# Substitutions in a minibinder against terephthalate 1,2-dioxygenase subunit beta 1

The target is terephthalate 1,2-dioxygenase, terminal oxygenase component subunit beta 1, from Burkholderiales.

Target sequence: MEKLRLTPELAFRVETLLAEYVDCIDDERYAEWPAFFDDRCLYKIITRDNHRRKLPIGLMYCDNRNMLRDRITSMKSANVYEPHTYRHALSRTVLSERPDGSIGARTGYIVARIMHDGQTDLFSTGVYEDSIAEVDGRLMFKERVVVIDSTSIDALLVIPL

Starting binder sequence: MTKQEKLELFAIKLLQVLEAFRKHPHESFMSMKDARENMKHQIRKVGYDTEDFEAVLKEVAAQ

Here is the predicted structure of the unmutated complex.
Amino acid sequence: MEKLRLTPELAFRVETLLAEYVDCIDDERYAEWPAFFDDRCLYKIITRDNHRRKLPIGLMYCDNRNMLRDRITSMKSANVYEPHTYRHALSRTVLSERPDGSIGARTGYIVARIMHDGQTDLFSTGVYEDSIAEVDGRLMFKERVVVIDSTSIDALLVIPL
Amino acid sequence: MTKQEKLELFAIKLLQVLEAFRKHPHESFMSMKDARENMKHQIRKVGYDTEDFEAVLKEVAAQ
Repeated sequence: MEKLRLTPELAFRVETLLAEYVDCIDDERYAEWPAFFDDRCLYKIITRDNHRRKLPIGLMYCDNRNMLRDRITSMKSANVYEPHTYRHALSRTVLSERPDGSIGARTGYIVARIMHDGQTDLFSTGVYEDSIAEVDGRLMFKERVVVIDSTSIDALLVIPL
Repeated sequence: MTKQEKLELFAIKLLQVLEAFRKHPHESFMSMKDARENMKHQIRKVGYDTEDFEAVLKEVAAQ
């Protein structure tokens, strides 16, 4: 893996990747979701408390792209009782160069949920802790750790975050 | 933290996830079976026996 240097141009490419990711999910283009990740990746959803305690326990833990595809396959077989619209809003990303040559990205997020009756609520808030690398000329996630703020998990299993 | 204590934390977390599914059975991109298998995947990654986890899960669930 070639070492990435943090330049304004690379920062723009990283922010574009992050925007494209949430646009993909919000547009319900779930079949495209696994392609944002390297073949040998980590995607983990963990509560803030467990993350701060450095516990190895996640609500979801996928360590390769095939596991991500399996999540989407499982999703397509489930009947969503009330189809909802989701909208991500991202904070400005804090970028860093990592020793392994990847780019670290830390981004706050809010996901609103819009119900079929027009009611809108906060579905999830948290932070993405990412490691991003260039694979075949394209930026991809090597790691995305979704650190959710809420200790309640009953609303967090509906879509990829 | 001991192996037994870690297995108990995994079991408690899985039970919390399964309770969330019972409350929202039609709002998930993973099933209750998938959640259990994913937890067992995590158990294997930390080097523990999934049969030991299943035994602890049964004990914790009975409380």

All structures and binding outcomes here are computed predictions, and none has been checked by experiment.

## Variant 1: F29->Y and H41->I

If F29->Y and H41->I are applied to the starting binder, our first reference, predicted binding drops sharply. Binder loop residue F29 sits among target M60, R71, M75 and L157 through P160, and shares a backbone hydrogen bond with L157. H41, on binder helix 2, lies against target Y61, D63 and M67 and hydrogen-bonds to D63.

The variant cannot be placed reliably on the target. Tyrosine may push a hydroxyl into a mostly nonpolar pocket, and isoleucine's side chain cannot hydrogen-bond, but the two effects are not separated. Neither substitution is kept.

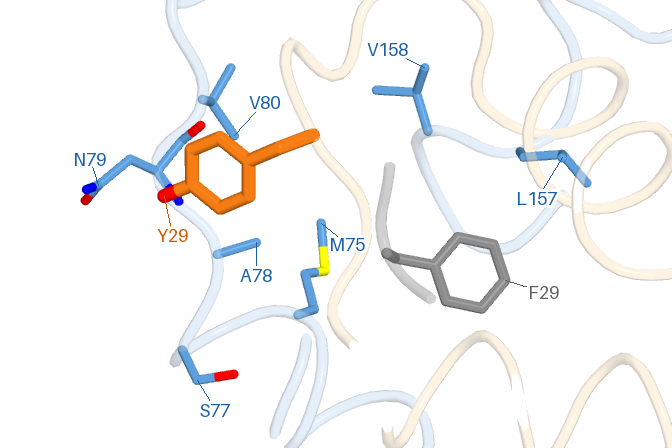
F29->Y overlaid on the reference pose, with the old side chain gray, the new one orange, and target residues including M75, A78 and L157 blue. The close-ups each come from a single predicted structure, whose polar contacts are dashed; a bond that most other predictions lack is treated as absent in the text.

## Variant 2: K13->R and Q42->R

With K13->R and Q42->R, modelled affinity sinks far below the reference's. K13, on binder helix 1, rests on target I57 and L59. Q42, on helix 2, fits against target G58 and Y61 and hydrogen-bonds to the G58 backbone. No dependable pose emerges, possibly because a long, charged arginine cannot reproduce glutamine's close approach to that backbone. The reference stands.

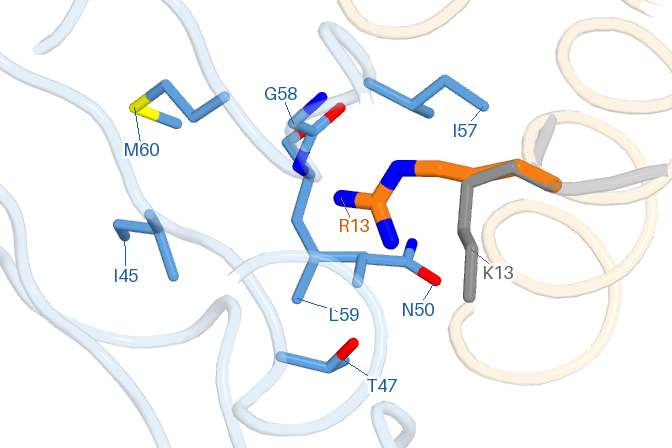
K13->R overlaid on the reference pose, near target N50, I57 and L59.

## Variant 3: E27->Y

Per the model, E27->Y severely impairs recognition of the target. Binder loop residue E27 only grazes target R113, L157 and V158, and the variant's placement is uncertain. Losing a negative charge near R113 may matter, but such light contacts do not explain so large a drop. E27 stays.

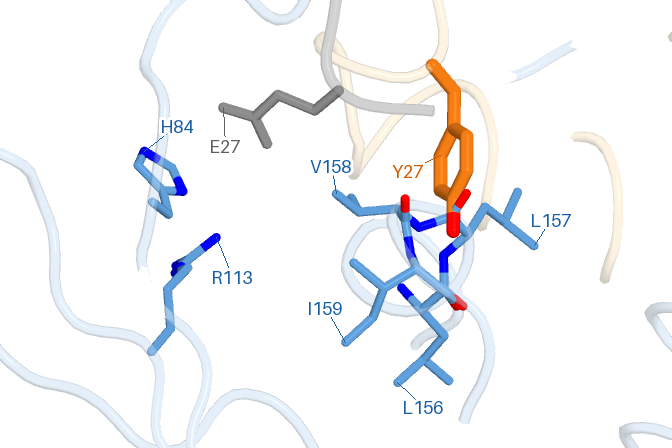
E27->Y overlaid on the reference pose, near target R113, L157 and V158.

## Variant 4: S28->I

Upon S28->I, the complex is predicted to form about as readily as before. In the binder loop, serine skims target A78 and L157, and isoleucine adds only a faint touch on M75. Elsewhere, binder L9 gains contact with target L55. The larger side chain seems to bury too little surface to help, and it is not carried forward.

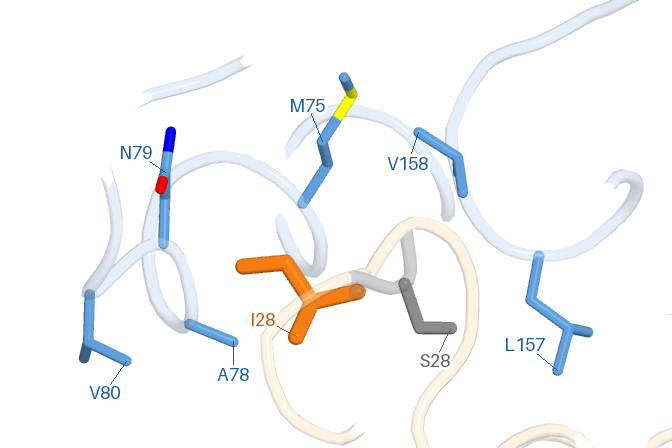
S28->I beside target M75, A78 and L157.

## Variant 5: F29->M and D34->E

For the variant with F29->M and D34->E, we'd expect stronger binding than the reference's. Binder M29 keeps all of phenylalanine's partners and the backbone bond to target L157, while adding contact with W33 and a backbone hydrogen bond to R71. A flexible methionine may follow the pocket's shape better than a rigid ring.

On binder helix 2, E34 retains aspartate's salt bridge to target R71 and hydrogen bond to S74, though it no longer packs against R71. Binder M30 and K45 gain contacts with target R71 and Y61, respectively, while binder E27 comes close to the like-charged target E82. This comparison cannot divide the credit between the substitutions. Both enter the new reference.

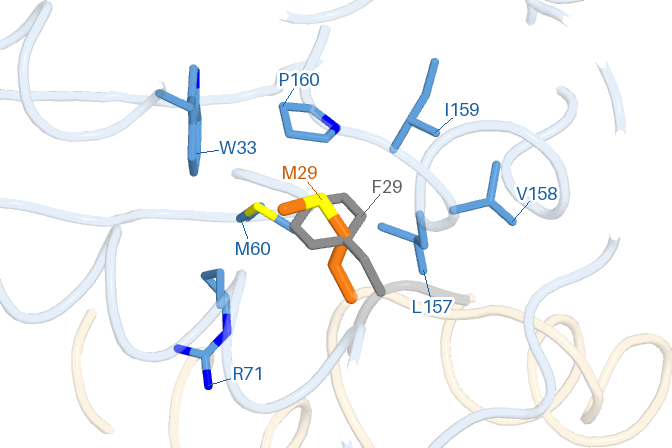
F29->M among target W33, M60, R71 and L157 through P160.

## Variant 6: M30->I

The takeaway for M30->I is that predicted binding deteriorates. Binder loop residue M30 lies against target M60 and R71, and the variant has no trustworthy pose. Isoleucine is also nonpolar, so the likely problem is its shorter, branched shape. M30 is retained.

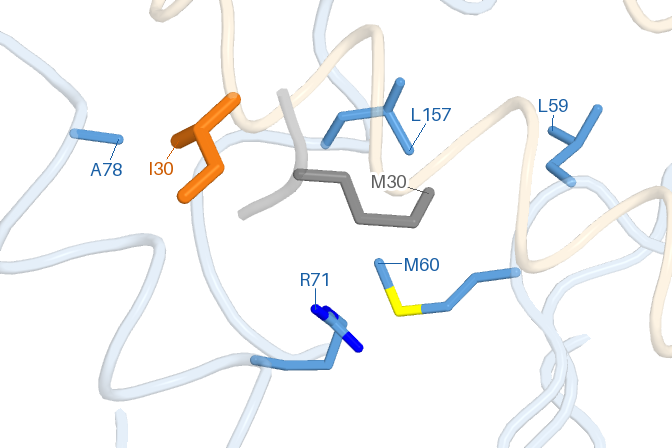
M30->I overlaid on the reference pose, near target M60 and R71.

## Variant 7: F21->V

If F21->V is applied, computed binding rises substantially. On binder helix 1, F21 presses against target L157, which valine hardly reaches. The close approach between binder E27 and target E82 also disappears. A smaller side chain may let the neighboring loop settle with less crowding and repulsion, although the contacts do not fully explain the size of the gain. This variant becomes the reference.

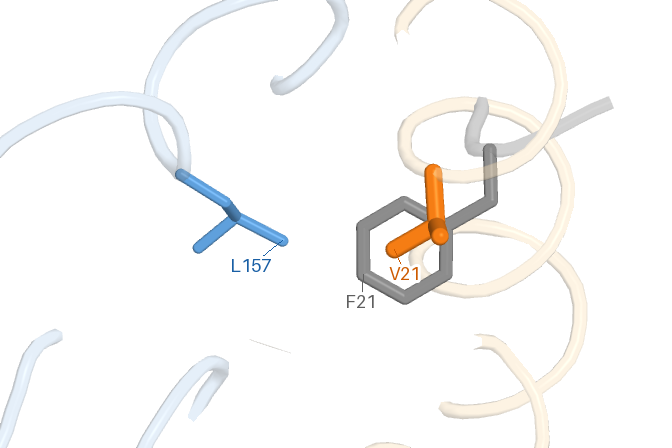
F21->V beside target L157.

## Variant 8: K13->R

The K13->R variant's predicted affinity stays roughly level with the reference's. Arginine preserves lysine's contacts with target I57 and L59 and adds a hydrogen bond to N50, with no evident benefit. This suggests that Q42->R was the trouble in variant 2, though the binder has since changed at other positions. K13 stays.

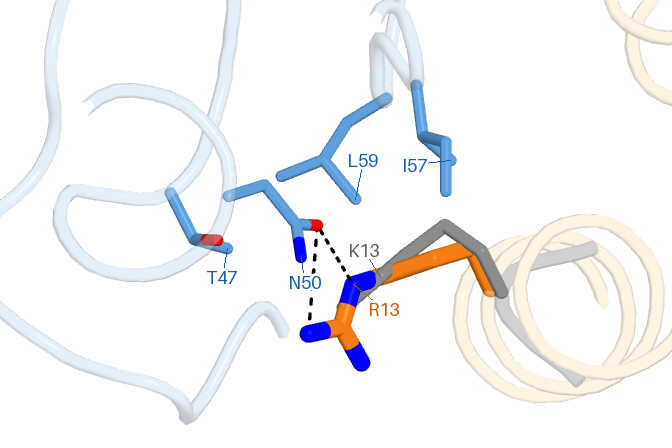
K13->R beside target T47, N50, I57 and L59.

## Variant 9: P25->T and H26->L

Per the model, P25->T with H26->L greatly weakens recognition. In the binder loop, P25 brushes target A78, while H26 leans on V80 and Y81. The variant finds no convincing placement. Removing proline may loosen the loop, and leucine may be a poor substitute for a flat, polar ring, but neither is tested alone. Both are dropped.

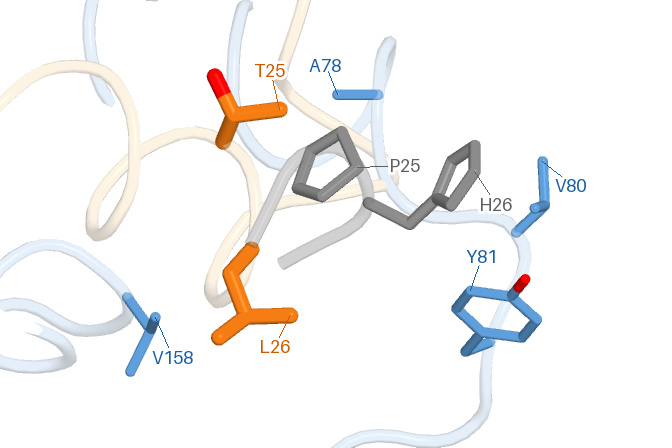
P25->T and H26->L overlaid on the reference pose, near target A78, V80 and Y81.

## Variant 10: H24->L

Upon H24->L, the modelled complex forms far less readily. Binder loop residue H24 contacts target A155 and V158 in the reference, and hydrogen-bonds to target D154 in the starting design. Leucine's contacts cannot be assigned with confidence, but this partly polar site plausibly prefers a side chain that can both pack and hydrogen-bond. H24 remains.

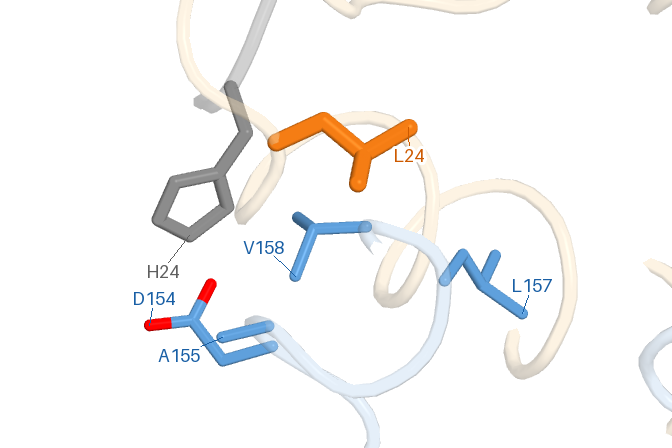
H24->L overlaid on the reference pose, near target D154, A155 and V158.

## Variant 11: K45->Y

For K45->Y, we'd expect much weaker binding than the reference's. K45, on binder helix 2, lies along target Y61 and forms a salt bridge with D63. No reliable pose is found with tyrosine, which lacks the positive charge and may also be too bulky here. The lysine is kept.

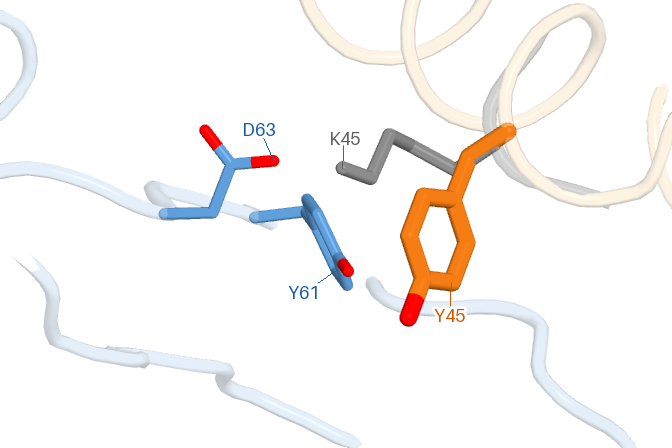
K45->Y overlaid on the reference pose, near target Y61 and D63.

## Variant 12: H41->Y

The takeaway for H41->Y is that predicted binding holds steady. Tyrosine reproduces histidine's contacts with target Y61, D63 and M67, including a hydrogen bond to D63, while binder V17 loses contact with target I153. Either polar ring appears to serve. The isoleucine of variant 1 offers neither ring nor polarity, though its own effect is unknown. The reference keeps H41.

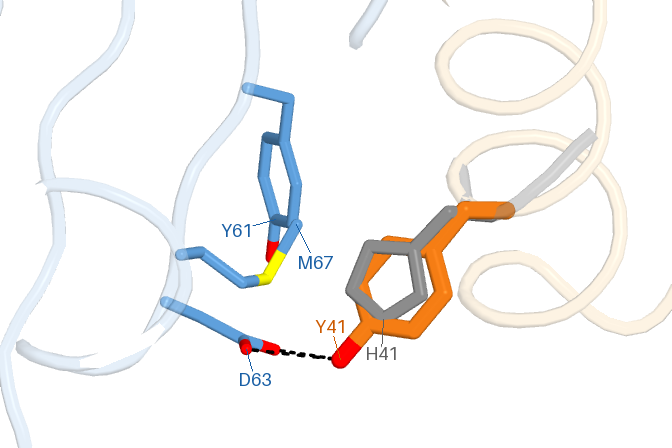
H41->Y beside target Y61, D63 and M67.

## Variant 13: N38->F

If N38->F is applied, computed binding falls steeply. N38, on binder helix 2, touches target strand residue Y61 and hydrogen-bonds to its backbone. Phenylalanine cannot make that bond and probably crowds the strand, although the variant's pose is too uncertain to confirm this. N38 stays.

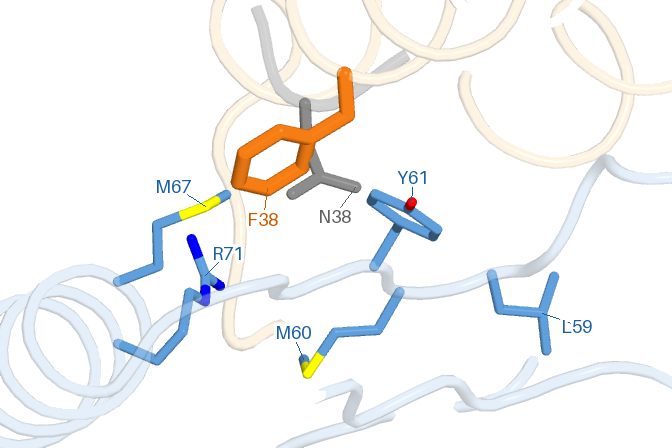
N38->F with target M60, Y61, M67 and R71.

## Variant 14: Q16->F

The Q16->F variant's expected affinity sinks far below the reference's. Q16, on binder helix 1, rests against target I153, and the variant has no well-defined placement. A nonpolar ring might seem to suit an isoleucine partner, so this contact does not explain the loss. The substitution is set aside.

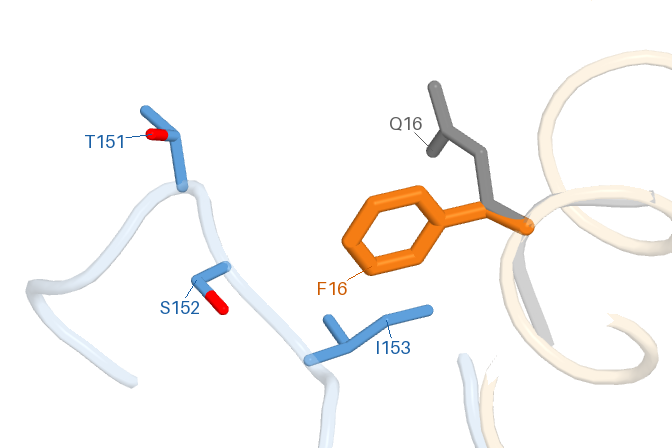
Q16->F overlaid on the reference pose, near target T151, S152 and I153.

## Variant 15: M29->F

Per the model, M29->F strongly impairs recognition. Phenylalanine occupies the same target pocket and keeps the backbone bond to L157, but loses the W33 contact and the backbone hydrogen bond to R71. Binder L9 also parts from target L55. Because binder E34 and V21 remain, this reversal isolates position 29 and supports a benefit from methionine itself. M29 is retained.

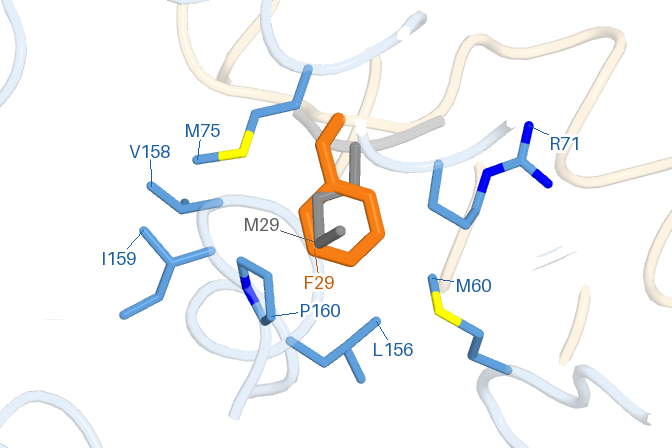
M29->F among target M60, R71, M75 and V158 through P160.

## Variant 16: V46->Y

Upon V46->Y, the complex is predicted to form about as readily as the reference's. Either residue on binder helix 2 touches target P56. Binder M39 gains contact with target I57, while binder F10 and K45 lose their packing against target P56 and Y61, respectively. These shifts may roughly cancel. V46 stays.

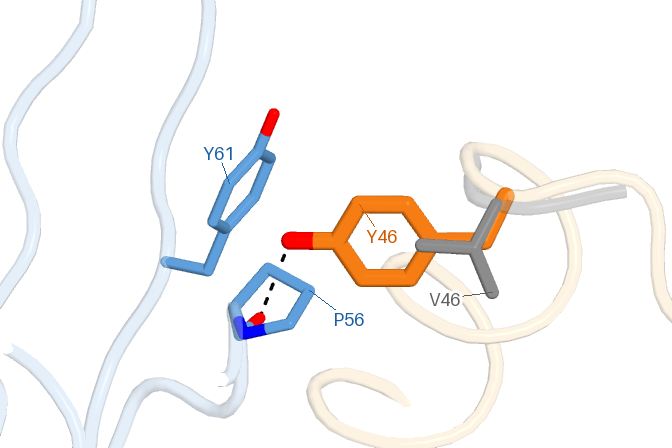
V46->Y beside target P56 and Y61.

## Variant 17: K6->L

For K6->L, we'd expect binding to be stronger than the reference's. K6, early in binder helix 1, makes no lasting contact, whereas leucine settles onto target P56 and I57. Covering this nonpolar stretch of loop probably extends the interface at little cost. The variant becomes the reference.

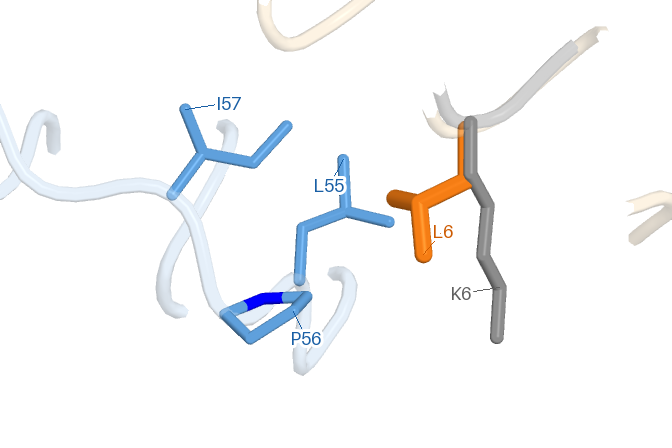
K6->L beside target L55, P56 and I57.

## Variant 18: V17->T and K23->E

The takeaway for V17->T with K23->E is that predicted binding deteriorates sharply. On binder helix 1, V17 sits against target L59 and I153, while the more polar threonine only grazes I153. Binder K23 lightly touches target D154, whereas glutamate has no stable contact and may be repelled.

Binder H26 and M29 also lose target V80 and W33, respectively, although binder L9 gains target I57. Either substitution could be responsible, and neither is kept.

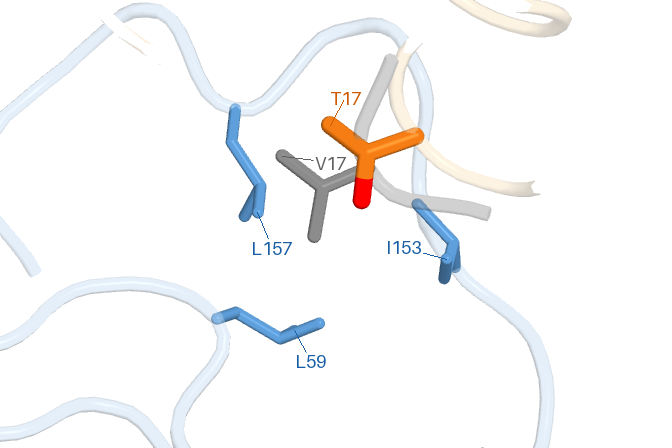
V17->T beside target L59, I153 and L157.

## The resulting design

The best design overall is variant 17, which carries K6->L, F21->V, F29->M and D34->E. Its interface is modelled with confidence, and its predicted binding is far better than the start's.

Final binder sequence: MTKQELLELFAIKLLQVLEAVRKHPHESMMSMKEARENMKHQIRKVGYDTEDFEAVLKEVAAQ

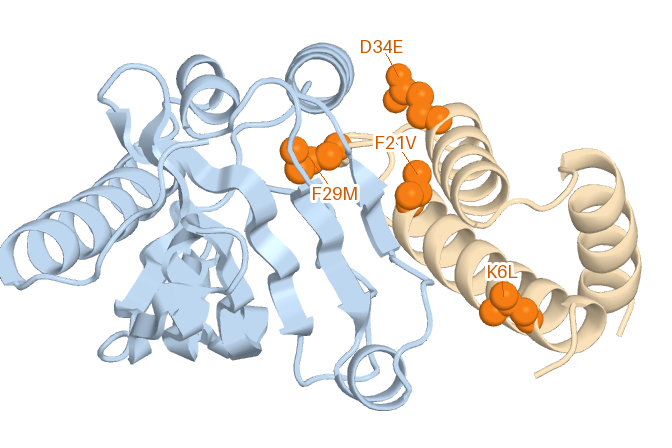
The whole final complex, with the target pale blue, the binder pale orange and the side chains that differ from the start as orange spheres.

## What this target wants from a binder

In the binder loop, the predictions favor methionine over phenylalanine at 29, reaching target W33 in the pocket lined by M60, M75 and L157 through P160. They also favor an unbranched methionine at 30 and keeping H24, the P25/H26 pair and E27.

On helix 2, they favor polar side chains matched to target partners: an acid at 34 for R71 and S74, amides at 38 and 42 for the Y61 and G58 backbones, a hydrogen-bonding ring at 41 for D63, and lysine at 45 for the same acid. The case for Q42 is indirect.

On helix 1, they favor leucine at 6 against target P56 and I57, a small valine at 21, and either lysine or arginine at 13. Keeping V17 and K23 is supported only as a pair.

The predictions disfavor adding aromatic or nonpolar bulk indiscriminately. Phenylalanine at binder position 16 or 38, tyrosine at 27 or 45, and leucine at 24 each carry a large computed cost, while isoleucine at 28 and tyrosine at 46 bring no clear gain.